Reading the interface of a minibinder against endoribonuclease L-PSP

The surface this binder covers runs from the strand at the target's N-terminus, across the end of a helix, to a neighbouring strand and loops. The target is endoribonuclease L-PSP from leotiomyceta, possibly one domain of the full protein, and the binder is a helical miniprotein of 67 residues. All structures here are computed, and whether an edit helps or harms binding is a prediction that no measurement has confirmed.

Target sequence: MAPIFTSYPGVGETNQKKFWYSQAVRIGDRIECAGQGGWNPETGEFYKEINAQIDQAFDNCELNLRHAGGQGWSQVVRVNSYHVPINNEALDAMVRNFKKWMPNRQPIWTCVGVPRLGEDDMRVEIEVVAVDEDGKPIATQK

Starting binder: SLLYVAMDGLMEILQQTDDPEDIEFFTRKLKKTFAKVEADPDADQEKVAKYKKRIEAVLAEVEAAQQ

Backbone model:
């Protein structure tokens, strides 16, 4: 299967040109996403309040997965999250969003704190992998 | 709307693949997604018309590349 790369409009296309990378790649039914910060996807600006920034990062993952031809969070099997700083407020926001976006599945998750992310105002980055079978949640395949 | 973002991505995918199974699969998804937008009475009709033209152009390009 030849890989198919996509970059969503706005920040996705800007970063593709500026930093020479894509937002998502498809290999058959598998979608792997570049890490999504909590940037506004049109302007690149960040909320300062951590819950709002994490909420936006989840929205950006949904946008990126949909732009890659998938069905969004309902198809996610793996999550890697990176936090500046890692603390209970950040983890509570992650779990709240997992329950909101994935009420019927519990993907695998690695969660770590790091000294800095790719931009000064980034406090979270979320990297996901999804398996896209048209219209089917991952759980129903097993 | 995420429907327009999804259609943008599906068109981008269709312009990258020559696999007949991918082309069938993503063309079907694109048409299904556009039908949802077309059926929405609150949709911006000028934007809908622009997407229809873009979709038709992409699908014609994909068909031509298979010949």
């Amino acid at each position: 299967m030849a890989p198919i790369f996509t970059s969503y409009p706005g920040v996705g296309e800007t970063n593709q040109k500026k930093f020479w990378y894509s937002q998502a790649v498809r290999i058959g039914d598998r979608i792997e996403c570049a890490g999504q910060g909590g940037w506004n996807p049109e302007t690149g600006e960040f909320y300062k309040e951590i819950n709002a920034q994490i909420d936006q990062a989840f929205d950006n993952c949904e946008l990126n997965l949909r732009h890659a031809g998938g069905q969004g969070w309902s198809q996610v099997v793996r999550v890697n999250s990176y936090h500046v700083p890692i603390n209970n407020e950040a983890l509570d926001a992650m779990v709240r969003n997992f329950k909101k976006w994935m009420p019927n599945r519990q993907p695998i998750w690695t969660c770590v704190g790091v000294p800095r992310l790719g931009e000064d105002d980034m406090r979270v980055e979320i990297e996901v992998v999804a398996v896209d079978e048209d219209g089917k949640p991952i759980a129903t395949q097993k | 709307s995420l429907l327009y973002v999804a259609m943008d991505g599906l068109m981008e995918i269709l312009q990258q693949t020559d696999d007949p199974e991918d082309i069938e699969f993503f063309t079907r998804k694109l048409k299904k997604t556009f039908a949802k937008v077309e059926a929405d009475p609150d949709a911006d009709q000028e934007k809908v018309a622009k997407y229809k033209k873009r979709i038709e152009a992409v699908l014609a390009e994909v068909e031509a590349a298979q010949q």

At the outset, the binder's first helix lies along the target's Ile4, Thr6, Leu63, His67 and Ala68, while its second reaches the target's Arg26, Gly69, Asp132 and Asp134. Each mutant is made from the best design so far, called the template, and compared with it.

What does Val5Ser do in the binder's first helix? It is predicted to be severely damaging. Valine rests against the target's Leu63 and His67, whereas serine leaves only a backbone hydrogen bond to His67. New contacts from binder Leu2 to target Arg66 and binder Glu12 to target His67 do not compensate, which suggests that nonpolar cover matters here. The template keeps valine.

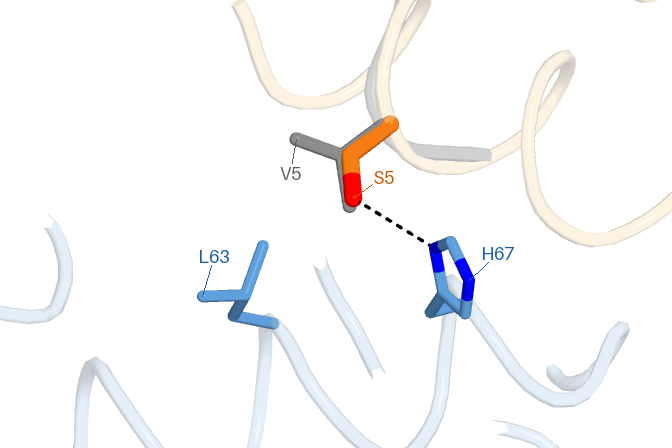
Val5Ser beside the target's Leu63 and His67, with the old side chain gray, the new one orange and target residues blue, as in all the close-ups. These views use one predicted model apiece and draw its polar contacts as dashes; the text goes by what most predictions agree on, which may be fewer bonds.

How does Glu12Gln fare, further along that helix? The prediction is that it is advantageous. Glutamate leans on the target's Thr6, while glutamine hydrogen bonds to the backbone of target Ser7. An amide can donate a hydrogen bond as a carboxylate cannot, and shedding negative charge may also help near the target's Glu13. Binder Asp8 now bonds to target His67, though it also nears Glu13. Binder Ile13 loses target Thr6, and binder Lys29 its salt bridge to target Asp132. Gln12 enters the template.

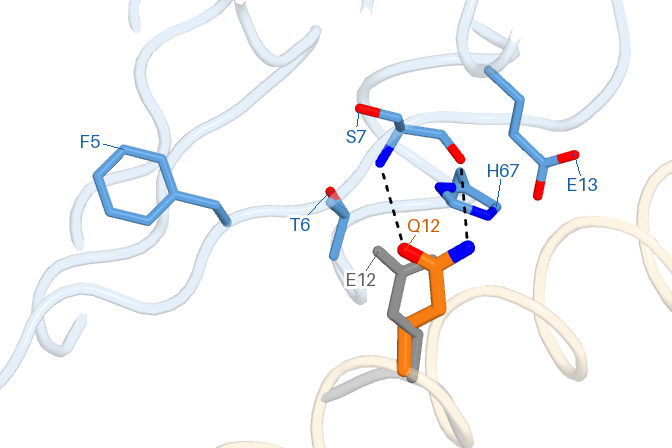
Glu12Gln with the target's Phe5, Thr6, Ser7, Glu13 and His67.

What about Lys29Arg, in the second helix? This edit is predicted to be tolerated, with no clear gain. Both residues hydrogen bond to the backbone of target Gly69. Arginine also touches target Gln71 and forms a salt bridge with target Asp132, but approaches the positive target Arg26, while binder Asp8 lets go of target His67. Gains and costs plausibly cancel, and lysine stays.

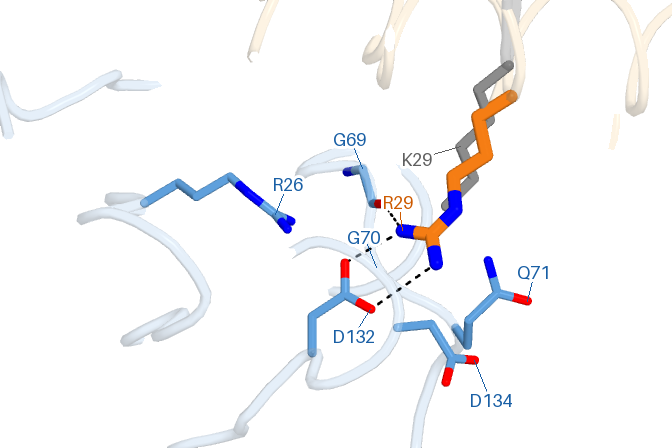
Lys29Arg among the target's Arg26, Gly69, Gln71 and Asp132.

How does Val5Asn compare with the template? It is predicted to be highly damaging. Valine's contacts with target Leu63 and His67 have no counterpart to inspect, because the mutant cannot be placed reliably on the target. Asparagine is close to valine in size, so this result and the serine one together point to polarity as the likely problem. Valine remains.

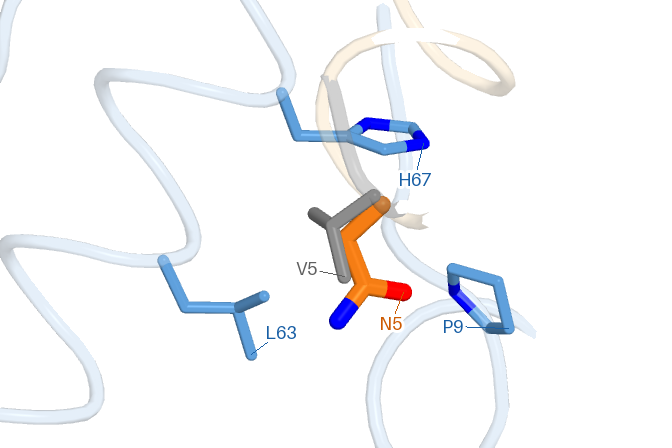
Val5Asn near the target's Pro9, Leu63 and His67.

What follows from Asp22Gln in the second helix? Here the edit is predicted to be advantageous. Aspartate only grazes the target's Ile4, whereas the longer, neutral glutamine settles against target Met1. Extra reach and the loss of a charge beside nonpolar residues could both contribute. Gln22 is carried forward.

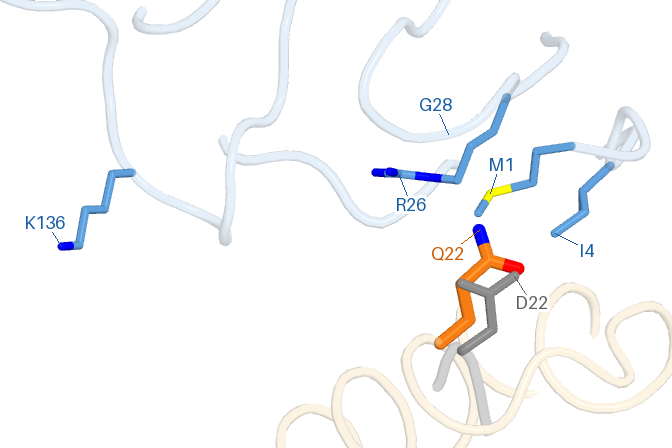
Asp22Gln with the target's Met1, Ile4 and Arg26.

What happens with Gly9Ala, in the middle of the first helix? The added methyl group is predicted to be severely damaging. Glycine makes a backbone hydrogen bond to the target's His67, and with alanine no dependable binding arrangement emerges. Alanine normally suits a helix better than glycine, so the likely explanation is that the chains approach too closely here to admit a side chain. The template retains glycine.

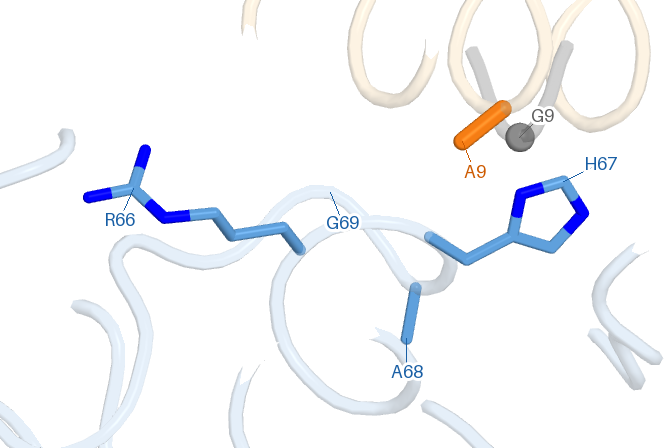
Gly9Ala against the target's Arg66, His67, Ala68 and Gly69.

What does Phe25Leu change in the second helix? It is predicted to be tolerated, leaving binding about level. Phenylalanine lies against the target's Asp134 and Gly135; leucine keeps only Gly135, while binder Lys29 regains its salt bridge to target Asp132. The aromatic ring seems to offer little that is special beside this acidic loop. The edit is not adopted.

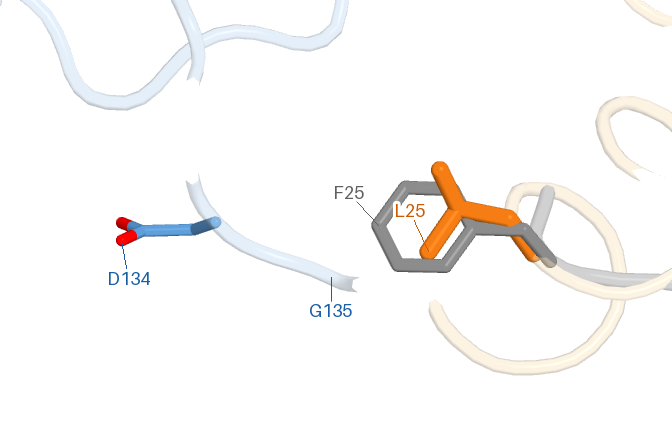
Phe25Leu beside the target's Asp134 and Gly135.

What if Asp8Asn and Phe25Arg are made together, one in each helix? The pair is predicted to be advantageous. Asn8 preserves aspartate's contact with target Pro9 and hydrogen bond to target His67, without the repulsion from target Glu13. Where phenylalanine merely touched the loop, Arg25 forms salt bridges with the target's Asp29, Asp132 and Asp134 and bonds to the Asp132 backbone, despite the nearby positive target Arg26. Binder Arg28 also pairs with target Asp134, and binder Leu2 meets target Arg66. Both edits improve the charge match, so neither can take sole credit, and both join the template.

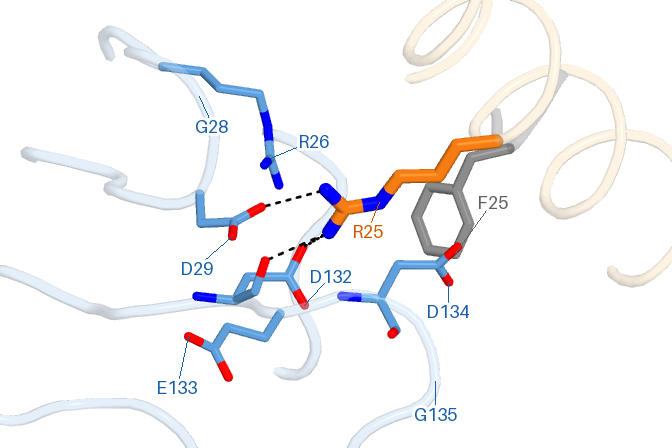
Phe25Arg amid the target's Arg26, Asp29, Asp132 and Asp134.

And Arg25His combined with Lys29Arg? Together they are predicted to be damaging. Histidine, shorter and mostly uncharged, still touches target Asp134 but gives up arginine's salt bridges, and binder Arg28 loses its own to Asp134. Arg29 keeps lysine's hydrogen bond to the backbone of target Gly69 but not that to Gly70. Since Lys29Arg alone was tolerated on an earlier template, suspicion falls on position 25, though this mutant cannot separate the edits. Neither is kept.

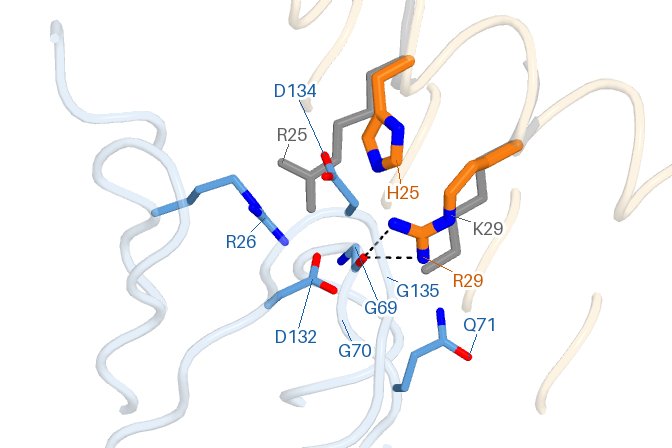
Arg25His and Lys29Arg with the target's Arg26, Gly69, Gly70, Asp132 and Asp134.

Where does Gln22Arg lead? It is predicted to be damaging. Arginine retains glutamine's contact with target Met1, reaches target Ile4 and hydrogen bonds to the backbone of target Ala2, yet binder Arg25 loses its salt bridge to target Asp134. Another positive charge one helical turn from Arg25 may disturb that residue, so added local contacts need not mean a gain. Glutamine stays.

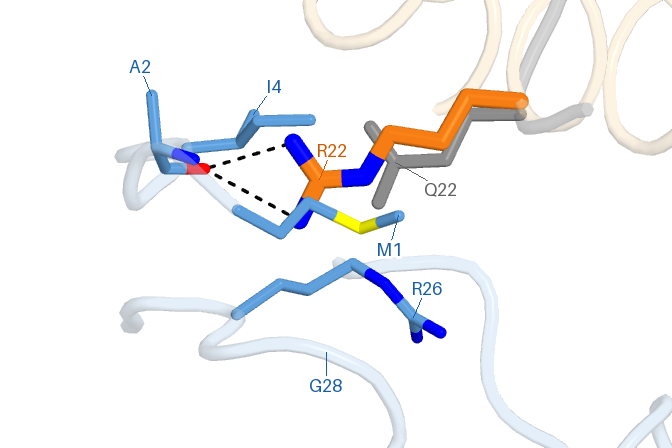
Gln22Arg beside the target's Met1, Ala2 and Ile4.

How do Gly9Asp and Phe26Asp behave as a pair? The prediction is that they are severely damaging. In the template, Gly9 bonds to target His67 and Phe26 lies against target Arg26; the mutant has no trustworthy placement. Aspartate probably crowds a spot that rejects even alanine, but the ring at position 26 disappears too, so the blame cannot be divided. The template is unchanged.

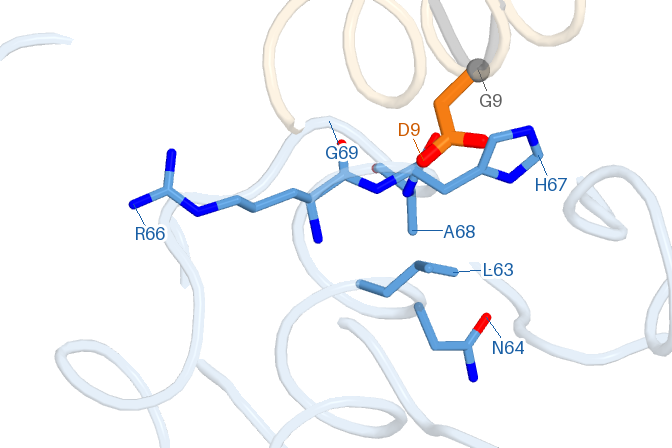
Gly9Asp, with the mutant laid onto the earlier design's pose, near the target's Leu63, Arg66, His67, Ala68 and Gly69.

What does Phe26Val do by itself? This second-helix edit is predicted to be highly damaging. The phenylalanine ring rests on the target's Arg26, while valine holds no lasting contact with the target. Binder Ile13 also loses target Ala68, and binder Arg25 its salt bridge to target Asp29. Being nonpolar is apparently not enough: a broad aromatic face suits arginine's flat, charged group and may steady the neighbouring contacts. Phenylalanine is retained.

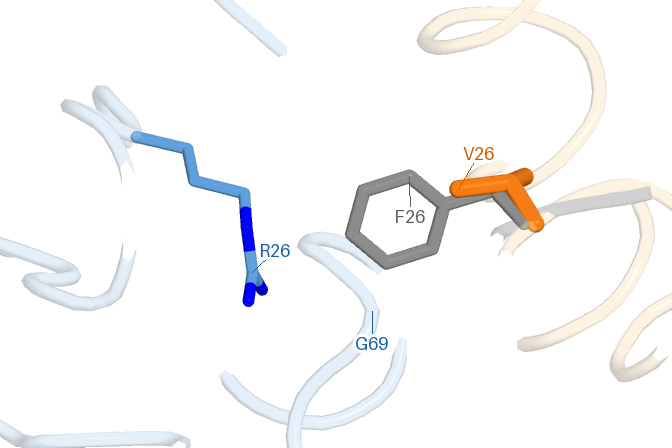
Phe26Val with the target's Arg26 and Gly69.

What comes of Arg25Tyr with Phe26Asp? This combination is predicted to be severely damaging, and the model finds no convincing way to seat it. Tyrosine cannot reproduce Arg25's salt bridges to the target's aspartates, and Asp26 replaces the ring on target Arg26. Aspartate might in principle pair with that arginine, but would also bring negative charge toward an acidic patch. Either edit could be responsible, and both are dropped.

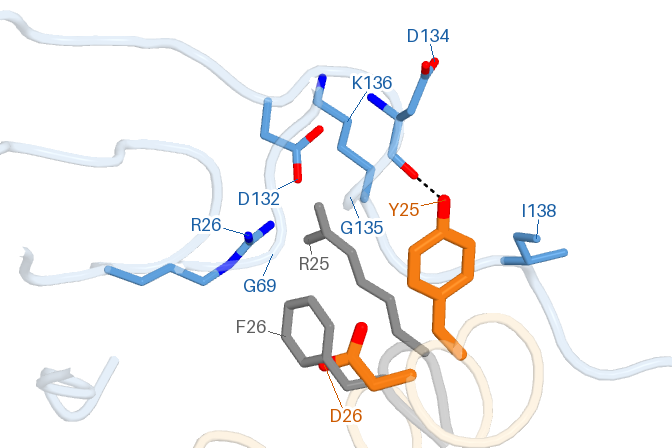
Arg25Tyr and Phe26Asp near the target's Arg26, Gly69, Asp132 and Asp134.

What about Thr17Phe, in the loop between the first two helices? It is predicted to be damaging. Threonine just brushes the target's Ile4, and phenylalanine makes fuller contact with it. Farther away, binder Arg25 loses its salt bridge to target Asp132, and binder Lys29 takes up that partner while losing target Gly70 and nearing target Arg26. The bulky ring may shift the second helix unfavorably. Threonine stays.

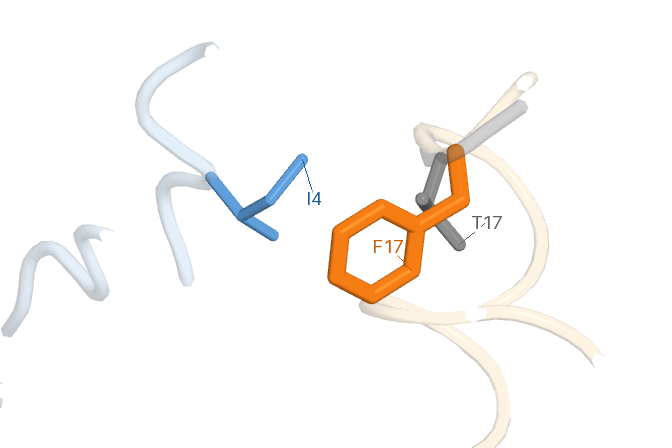
Thr17Phe next to the target's Ile4.

How does the first helix take Ile13Ala? The edit is predicted to be severely damaging. Isoleucine fits against the target's Ile4 and Ala68, whereas alanine scarcely reaches Ile4. Binder Gln16 and Phe26 gain contacts with target Phe5 and Ile4 respectively, but binder Leu2 loses target Arg66 and binder Lys29 loses target Gly70. The smaller side chain probably leaves a nonpolar gap that rearrangement cannot fill. Isoleucine remains.

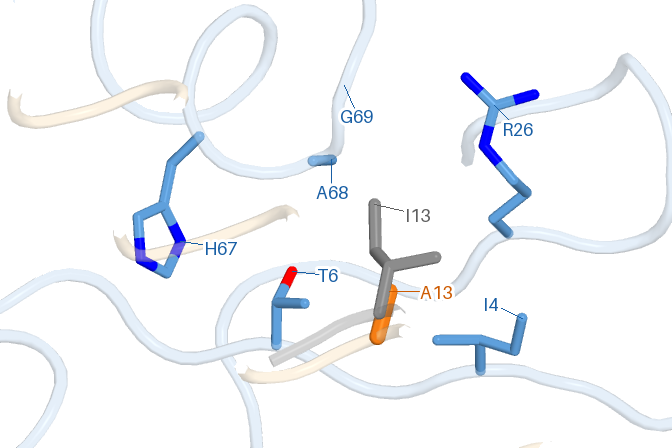
Ile13Ala among the target's Ile4, Thr6, His67 and Ala68.

What is the effect of Leu10Phe in the same helix? It is predicted to be tolerated, making little difference. Leucine only skims the target's His67 and Gly69. Phenylalanine presses on Gly69, as binder Phe26 now does, but the bonds from binder Gly9 to target His67 and binder Lys29 to target Gly70 disappear, along with binder Ile13's contact with target Ala68. This looks like an even trade, and leucine is kept.

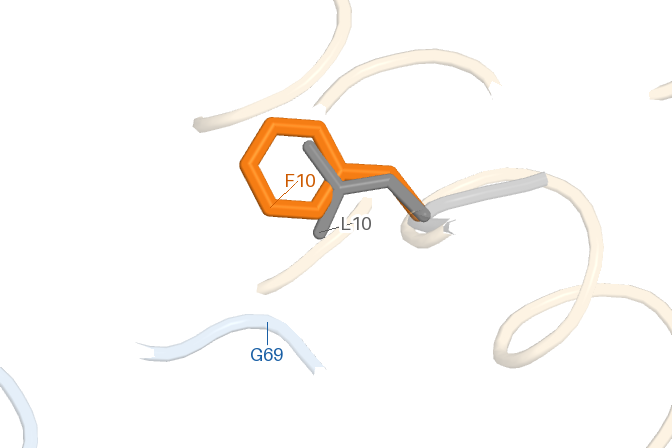
Leu10Phe beside the target's Gly69.

The best design overall is the template carrying Asp8Asn, Glu12Gln, Asp22Gln and Phe25Arg. It is predicted to bind far better than the starting design, with a confidently modelled interface.

Final binder: SLLYVAMNGLMQILQQTDDPEQIERFTRKLKKTFAKVEADPDADQEKVAKYKKRIEAVLAEVEAAQQ

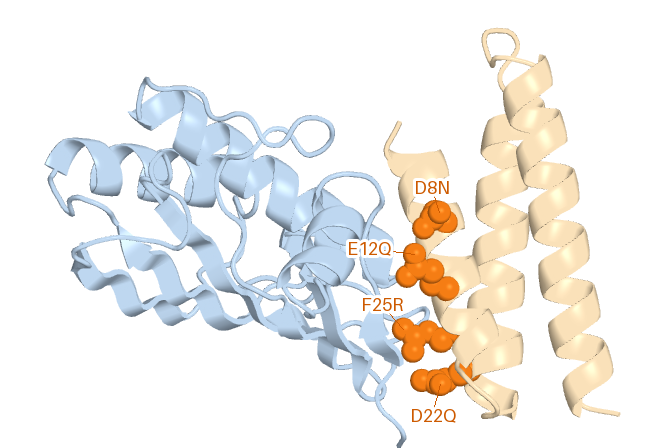
The whole final complex, with the target pale blue, the binder pale orange and the side chains that differ from the start as orange spheres.

So what does this target want? On the binder's first helix, the predictions favor nonpolar Val5 against target Leu63 and His67, glycine at position 9 for close approach to His67, and substantial, nonpolar Ile13 against target Ile4 and Ala68. On the second, they favor aromatic Phe26 on target Arg26 and positive Arg25 facing target Asp29, Asp132 and Asp134, supported by binder Arg28 and Lys29. Around these, they favor neutral amides over acids at binder positions 12 and 22, and perhaps at 8, which was only changed together with 25.

The predictions argue against polar residues at binder position 5, a side chain at 9, shrinking 13 or 26, a bulky ring at 17 and arginine at 22. An extra contact appears to be worth little when it unsettles the salt bridges to the target's acidic loops.